# Editing a minibinder against an actinomycete acyl dehydratase

The target was an acyl dehydratase from Actinomycetes.

Target sequence: MSGRLAALAEGDHIVTQTFALNRESLVRYAGASGDLNPIHYRDDVAKSVGLEGVLAHGMLTMGLAIGPLAEWLEGAGHITSYQVRFTKPVYVPSRGSVEVTVAASVSKRDVPEAGQVTVALSVTIGDGVTVLGKAFAVVSPA

Starting 68-residue binder: MEFYHKFKDKSGNELTIYIDDDNFIIVYSYKNGIVKISIERPDDEIEKLFLESLSRQAALALKKILGI

All structures and binding outcomes here were estimated computationally, and none has been measured.

## Mutant 1: F50H

The F50H variant was predicted to bind the target worse. The edit put a more polar ring in the binder's helix, but neither design could be placed reliably on the target, so contacts could not explain the result. The starting design remained the parent sequence.

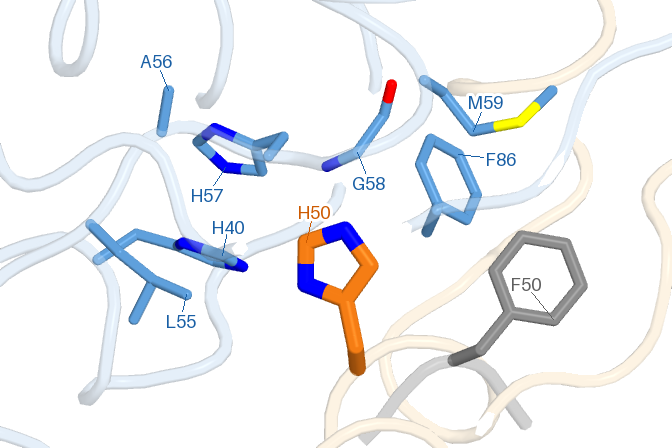
F50H, with the old side chain in gray, the new one in orange, and target residues including His57, Met59 and Phe86 in blue. The close-ups each come from a single predicted structure, whose polar contacts are dashed; the text goes by what most predictions agree on, which may be fewer bonds.

## Mutant 2: S38T

With S38T, the binder's predicted affinity rose. A well-defined pose emerged, in which Thr38, on the binder's fourth strand, made backbone hydrogen bonds to target Tyr82 and Val84 and rested against target Gln83. Serine offers the same backbone groups, so the likely advantage was that β-branched threonine favors the extended shape needed for strand pairing. This mutant became the parent sequence.

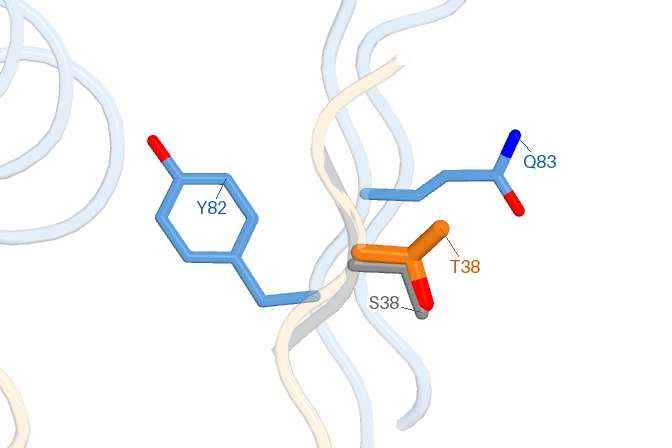
S38T beside target Tyr82 and Gln83.

## Mutant 3: K36Y/A61L

The sequence containing K36Y/A61L was predicted to bind far more tightly. On the binder's fourth strand, Tyr36 kept the lysine's backbone bonds to target Thr80 and Tyr82 and added contact with Ser81. In the binder's helix, Ala61 had touched target Tyr29, whereas Leu61 lay against Met59, Met62 and Tyr82.

The binder shifted, bringing its Ile39, Leu49 and Ser53 onto target Met59, Asn37 and Asp35, respectively, and breaking a salt bridge from its Glu40 to target Lys134. Leucine plausibly filled a hydrophobic patch beyond alanine's reach, though the edits were not tried separately. Both were carried forward.

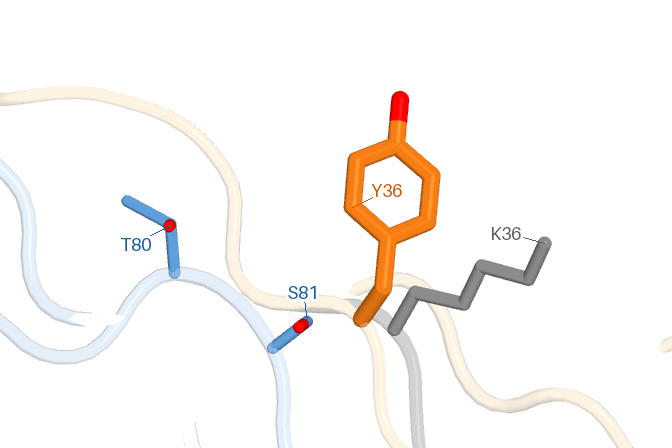
K36Y with target Thr80 and Ser81.

## Mutant 4: L60M

The L60M variant bound about as well in the prediction. Leu60 of the binder's helix lay against target Ala32 and Ser33, and methionine kept both while reaching Tyr29. The longer reach brought no evident benefit, and the parent sequence stood.

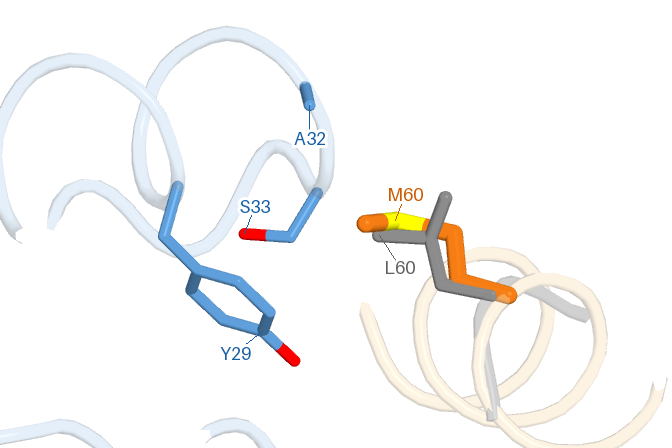
L60M near target Tyr29, Ala32 and Ser33.

## Mutant 5: L54Q/L61M

When the helix was modified through L54Q/L61M, computed affinity fell sharply. Binder Gln54 lost the leucine's contact with target Met59. Binder Met61 also left Met59, keeping target Met62 and Tyr82 and adding Gly63. Poorer cover for Met59, or a polar glutamine in a hydrophobic position, may have been responsible. Neither edit was kept.

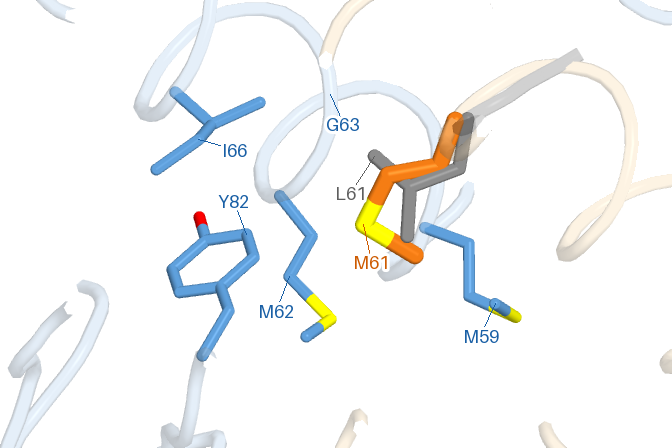
L61M among target Met59, Met62, Gly63 and Tyr82.

## Mutant 6: L61Y

The sequence containing L61Y bound more loosely in the model. Binder Tyr61 gave up the leucine's place against target Met59, Met62 and Tyr82 and met Tyr29 and Gly63 instead. The pose moved, separating binder Leu49 and Ser53 from target Asn37 and Asp35. This lone edit suggested that the patch accommodated leucine more readily than a long, rigid ring with a polar tip. Leu61 was retained.

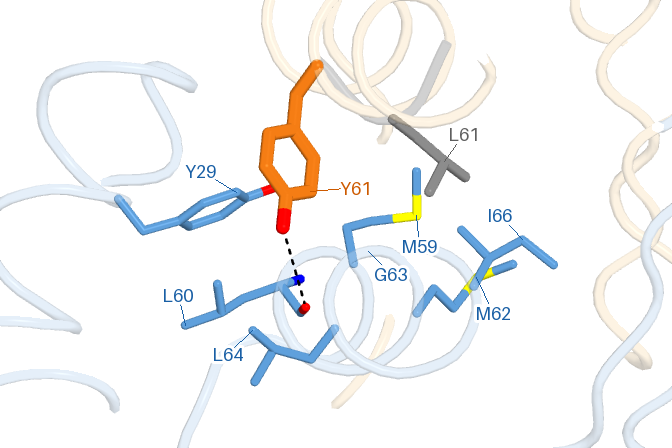
L61Y with target residues including Tyr29, Met59, Met62 and Gly63.

## Mutant 7: L60V/L61Y

The L60V/L61Y variant was predicted to bind far worse. Binder Val60 lost the leucine's hold on target Ala32 and Ser33, while binder Tyr61 again missed the hydrophobic patch, lying against the target's Tyr29 and Leu60. In the altered pose, binder Arg56 also left target Ser33. The drop exceeded that for L61Y alone, so valine, short and a poor helix former, probably added to the damage. The parent sequence was unchanged.

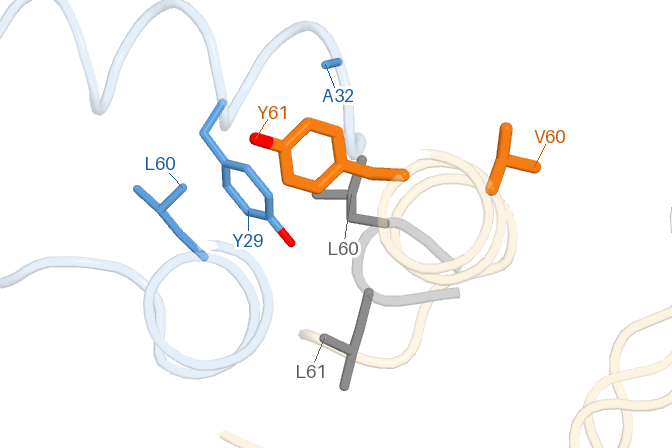
L60V/L61Y with target Tyr29, Ala32 and Leu60, the old binder overlaid on the new pose.

## Mutant 8: Y30F/R41L/L60M

With Y30F/R41L/L60M, the binder's modelled affinity fell. On its third strand, Phe30 lost the tyrosine's faint contact with target His78. In a binder loop, Leu41 reached target Phe86, where arginine had had no lasting partner. Binder Met60 again added target Tyr29, while binder Leu49 and Phe50 came away from target Asn37 and Met59. Since L60M alone had been neutral, the cost probably lay in the other edits or in the combination. None was kept.

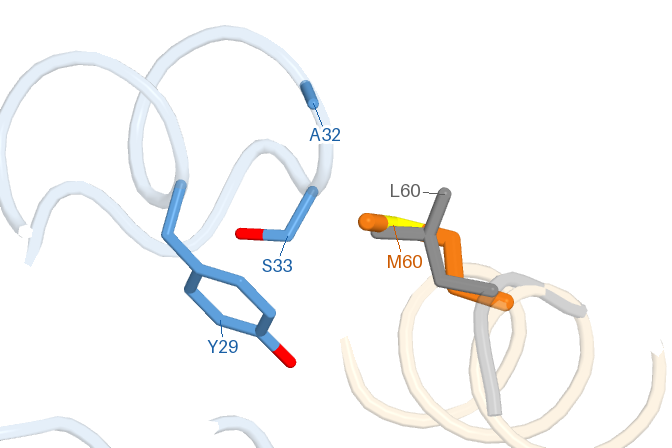
L60M in this triple mutant, beside target Tyr29, Ala32 and Ser33.

## Mutant 9: Y36F

The sequence containing Y36F bound with essentially unchanged predicted tightness. Like tyrosine, binder Phe36 paired through its backbone with target Thr80 and Tyr82 and leaned on Ser81. The hydroxyl therefore seemed dispensable, but the parent sequence kept Tyr36.

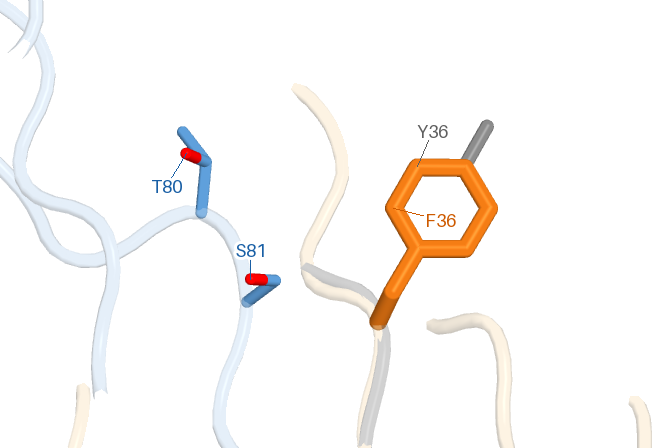
Y36F next to target Thr80 and Ser81.

## Mutant 10: S53N/Q57E

The S53N/Q57E variant was computed to bind about as well. In the binder's helix, Asn53 kept the serine's contact with target Asp35 but not Gly34. Binder Glu57 preserved the glutamine's packing and its hydrogen bond to target Tyr29, but lost the bond to Asp35 and set a negative charge beside that carboxylate. The returning salt bridge from binder Glu40 to target Lys134, or a new contact from binder Phe50 to target Phe86, may have offset the repulsion. The edits were not adopted.

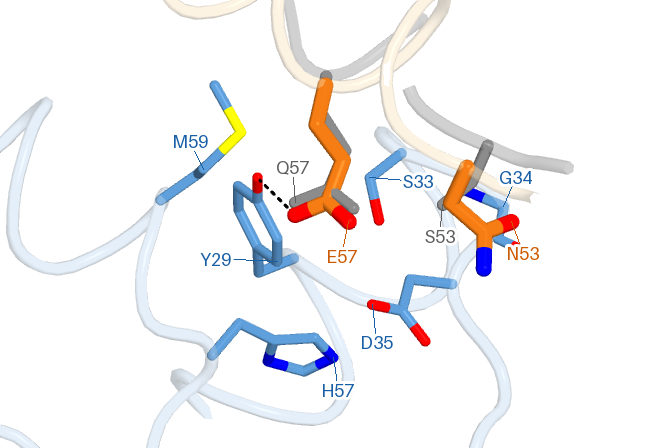
S53N/Q57E with target residues including Tyr29, Gly34, Asp35 and Met59.

## Mutant 11: R56K/L60I

After the helix was modified through R56K/L60I, predicted affinity held steady. Binder Lys56 still touched target Ser33 but lacked the arginine's hydrogen bond to its backbone. Binder Ile60 kept target Ala32 and Ser33 and added Tyr29. This part of the interface appeared tolerant of conservative changes, and the parent sequence stayed as it was.

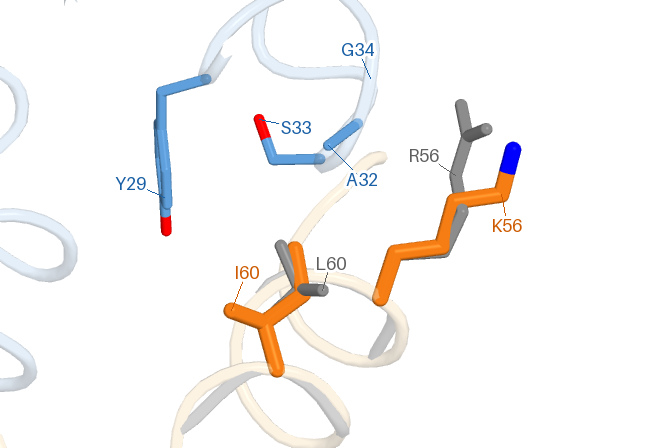
R56K/L60I alongside target Tyr29, Ala32, Ser33 and Gly34.

## Mutant 12: I34R/S53D/I65V

The sequence containing I34R/S53D/I65V was predicted to bind more loosely. Position 34, on the binder's fourth strand, only grazed target Thr80 before and after. Binder Asp53 kept target Gly34 but lost Asp35, perhaps through charge repulsion. Near the end of the binder's helix, Val65 still met target Ile66 and Ile79 but no longer reached Tyr82, which also lost binder Leu61. Thinner packing on that ring was another possible cause. All three edits were dropped.

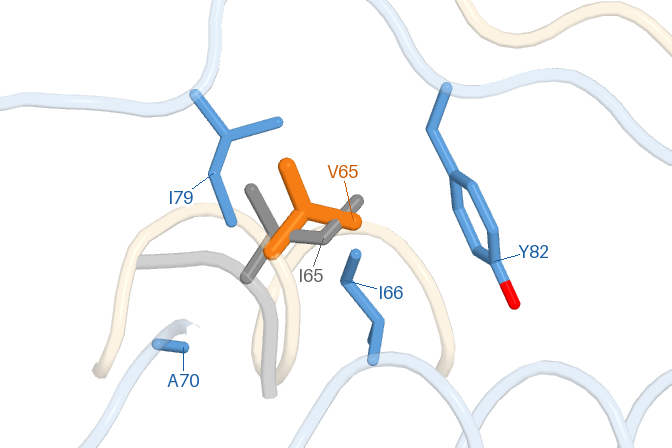
I65V with target Ile66, Ala70, Ile79 and Tyr82.

## Mutant 13: Y36S/I37L/K64W

The Y36S/I37L/K64W variant bound worse in the prediction. Binder Ser36 kept the backbone pairing but lost target Ser81, while binder Leu37 firmed up a marginal contact with target Tyr82. Lys64 of the binder's helix had lain against target Gly63, whereas tryptophan merely brushed Ala70. Binder Leu61 also lost target Met59. The losses apparently outweighed the gains, though no single edit could be blamed, and none was carried forward.

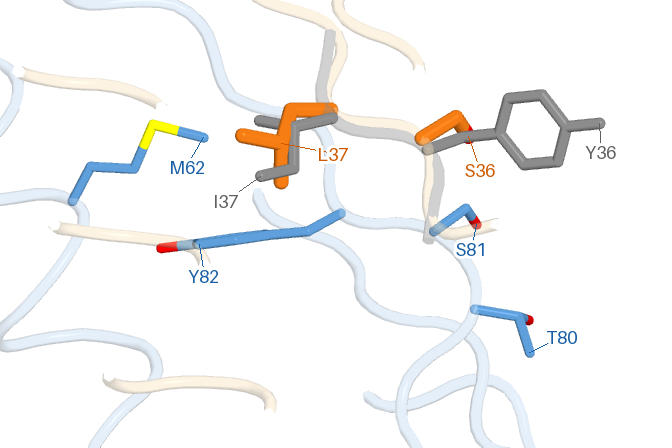
Y36S/I37L near target Met62, Thr80, Ser81 and Tyr82.

## Mutant 14: Q57A

With Q57A, the binder's computed affinity fell. Its Gln57 had hydrogen-bonded to target Tyr29 and Asp35 and fitted against Ser33 and Met59, and alanine retained only the Met59 contact. Together with the tolerance of glutamate in mutant 10, this suggested that the site favored a long polar side chain able to reach target Tyr29. Gln57 stayed in the parent sequence.

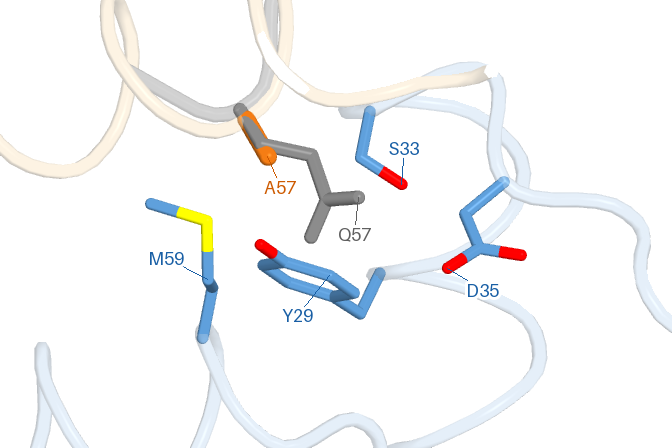
Q57A among target Tyr29, Ser33, Asp35 and Met59.

## Mutant 15: V35Q/F50Y

The sequence containing V35Q/F50Y was predicted to bind far more loosely, and it no longer settled into a dependable pose. In the parent sequence, binder Val35 had skimmed target Ile79 and Thr80, and binder Phe50 had rested on target Met59. Both edits added polarity. Histidine had also done worse at position 50, hinting that a purely nonpolar ring was preferred, but glutamine could equally have unsettled the fourth strand. Both edits were discarded.

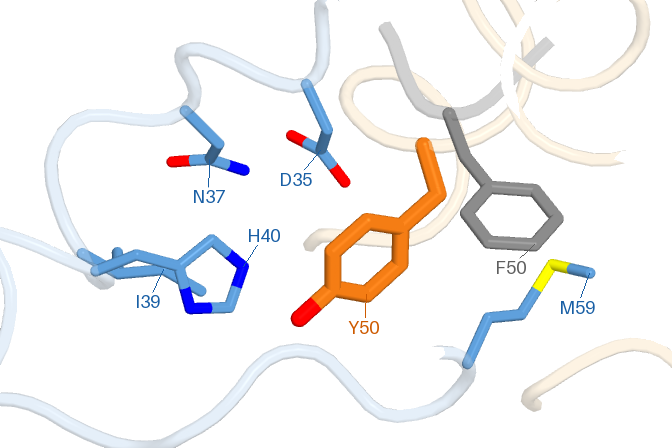
F50Y overlaid on the parent sequence's pose, with target Asp35, Asn37, Ile39, His40 and Met59.

## Mutant 16: E47D/L54I/I65L

The E47D/L54I/I65L variant was predicted to bind better. In a binder loop, Glu47 had made no persistent contact, whereas Asp47 hydrogen-bonded to target Asn37 despite lying near the like charge of target Asp35. Binder Leu65 kept the isoleucine's contacts with target Ile66, Ile79 and Tyr82. Binder Ile54 lost target Met59, so that loss alone was unlikely to explain mutant 5.

Binder Ile39 and Glu40 regained target Val84 and Lys134, but they had also done so in several poorer mutants. The new hydrogen bond or a better fit of leucine may have helped, though neither was isolated. All three edits were kept.

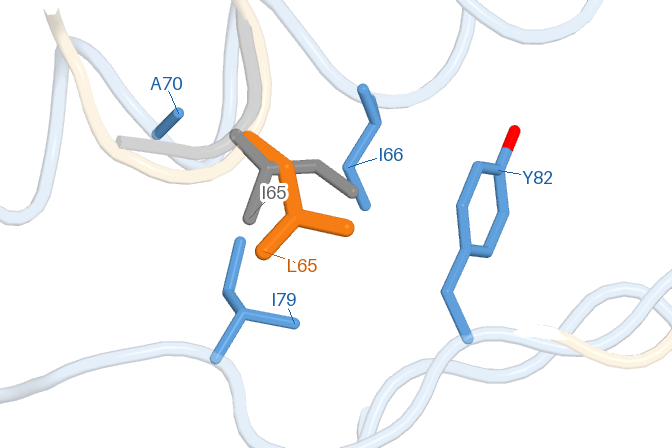
I65L beside target Ile66, Ala70, Ile79 and Tyr82.

## The resulting design

Mutant 16 was the best overall. It carried K36Y/S38T/E47D/L54I/A61L/I65L and was predicted to bind far better than the starting design, through a confidently modelled interface.

Final sequence: MEFYHKFKDKSGNELTIYIDDDNFIIVYSYKNGIVYITIERPDDEIDKLFLESISRQAALLLKKLLGI

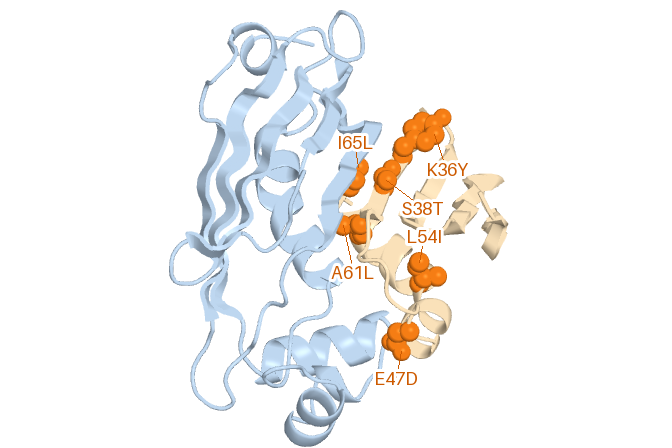
The whole complex, with the target in pale blue, the binder in pale orange and side chains that differ from the start as orange spheres.

## What this target wanted from a binder

The predictions favored a binder strand paired with the target's Thr80 to Phe86 strand through the backbones of binder residues 36, 38 and 40. Threonine did better than serine at 38, and either tyrosine or phenylalanine served at 36. Binder Ile39 supplied hydrophobic contact with target Met59, Met62, Val84 and Phe86. The salt bridge from binder Glu40 did not track with outcome.

Along the binder's helix, they favored Leu61 against target Met59, Met62 and Tyr82, leucine or isoleucine at 65 against target Ile66, Ile79 and Tyr82, and Phe50 on target Met59. Binder position 57 called for a long hydrogen-bonding side chain directed at target Tyr29, while position 60 accepted leucine, methionine or isoleucine. Binder Asp47 offered a possibly useful bond to target Asn37.

The clearest edits to avoid were F50H, Q57A and L61Y, each of which lowered predicted affinity alone. Valine at binder position 60 or 65, serine at 36, glutamine at 35 or 54, tyrosine at 50, aspartate at 53 and methionine at 61 were also suspect, although each was tried only in combination.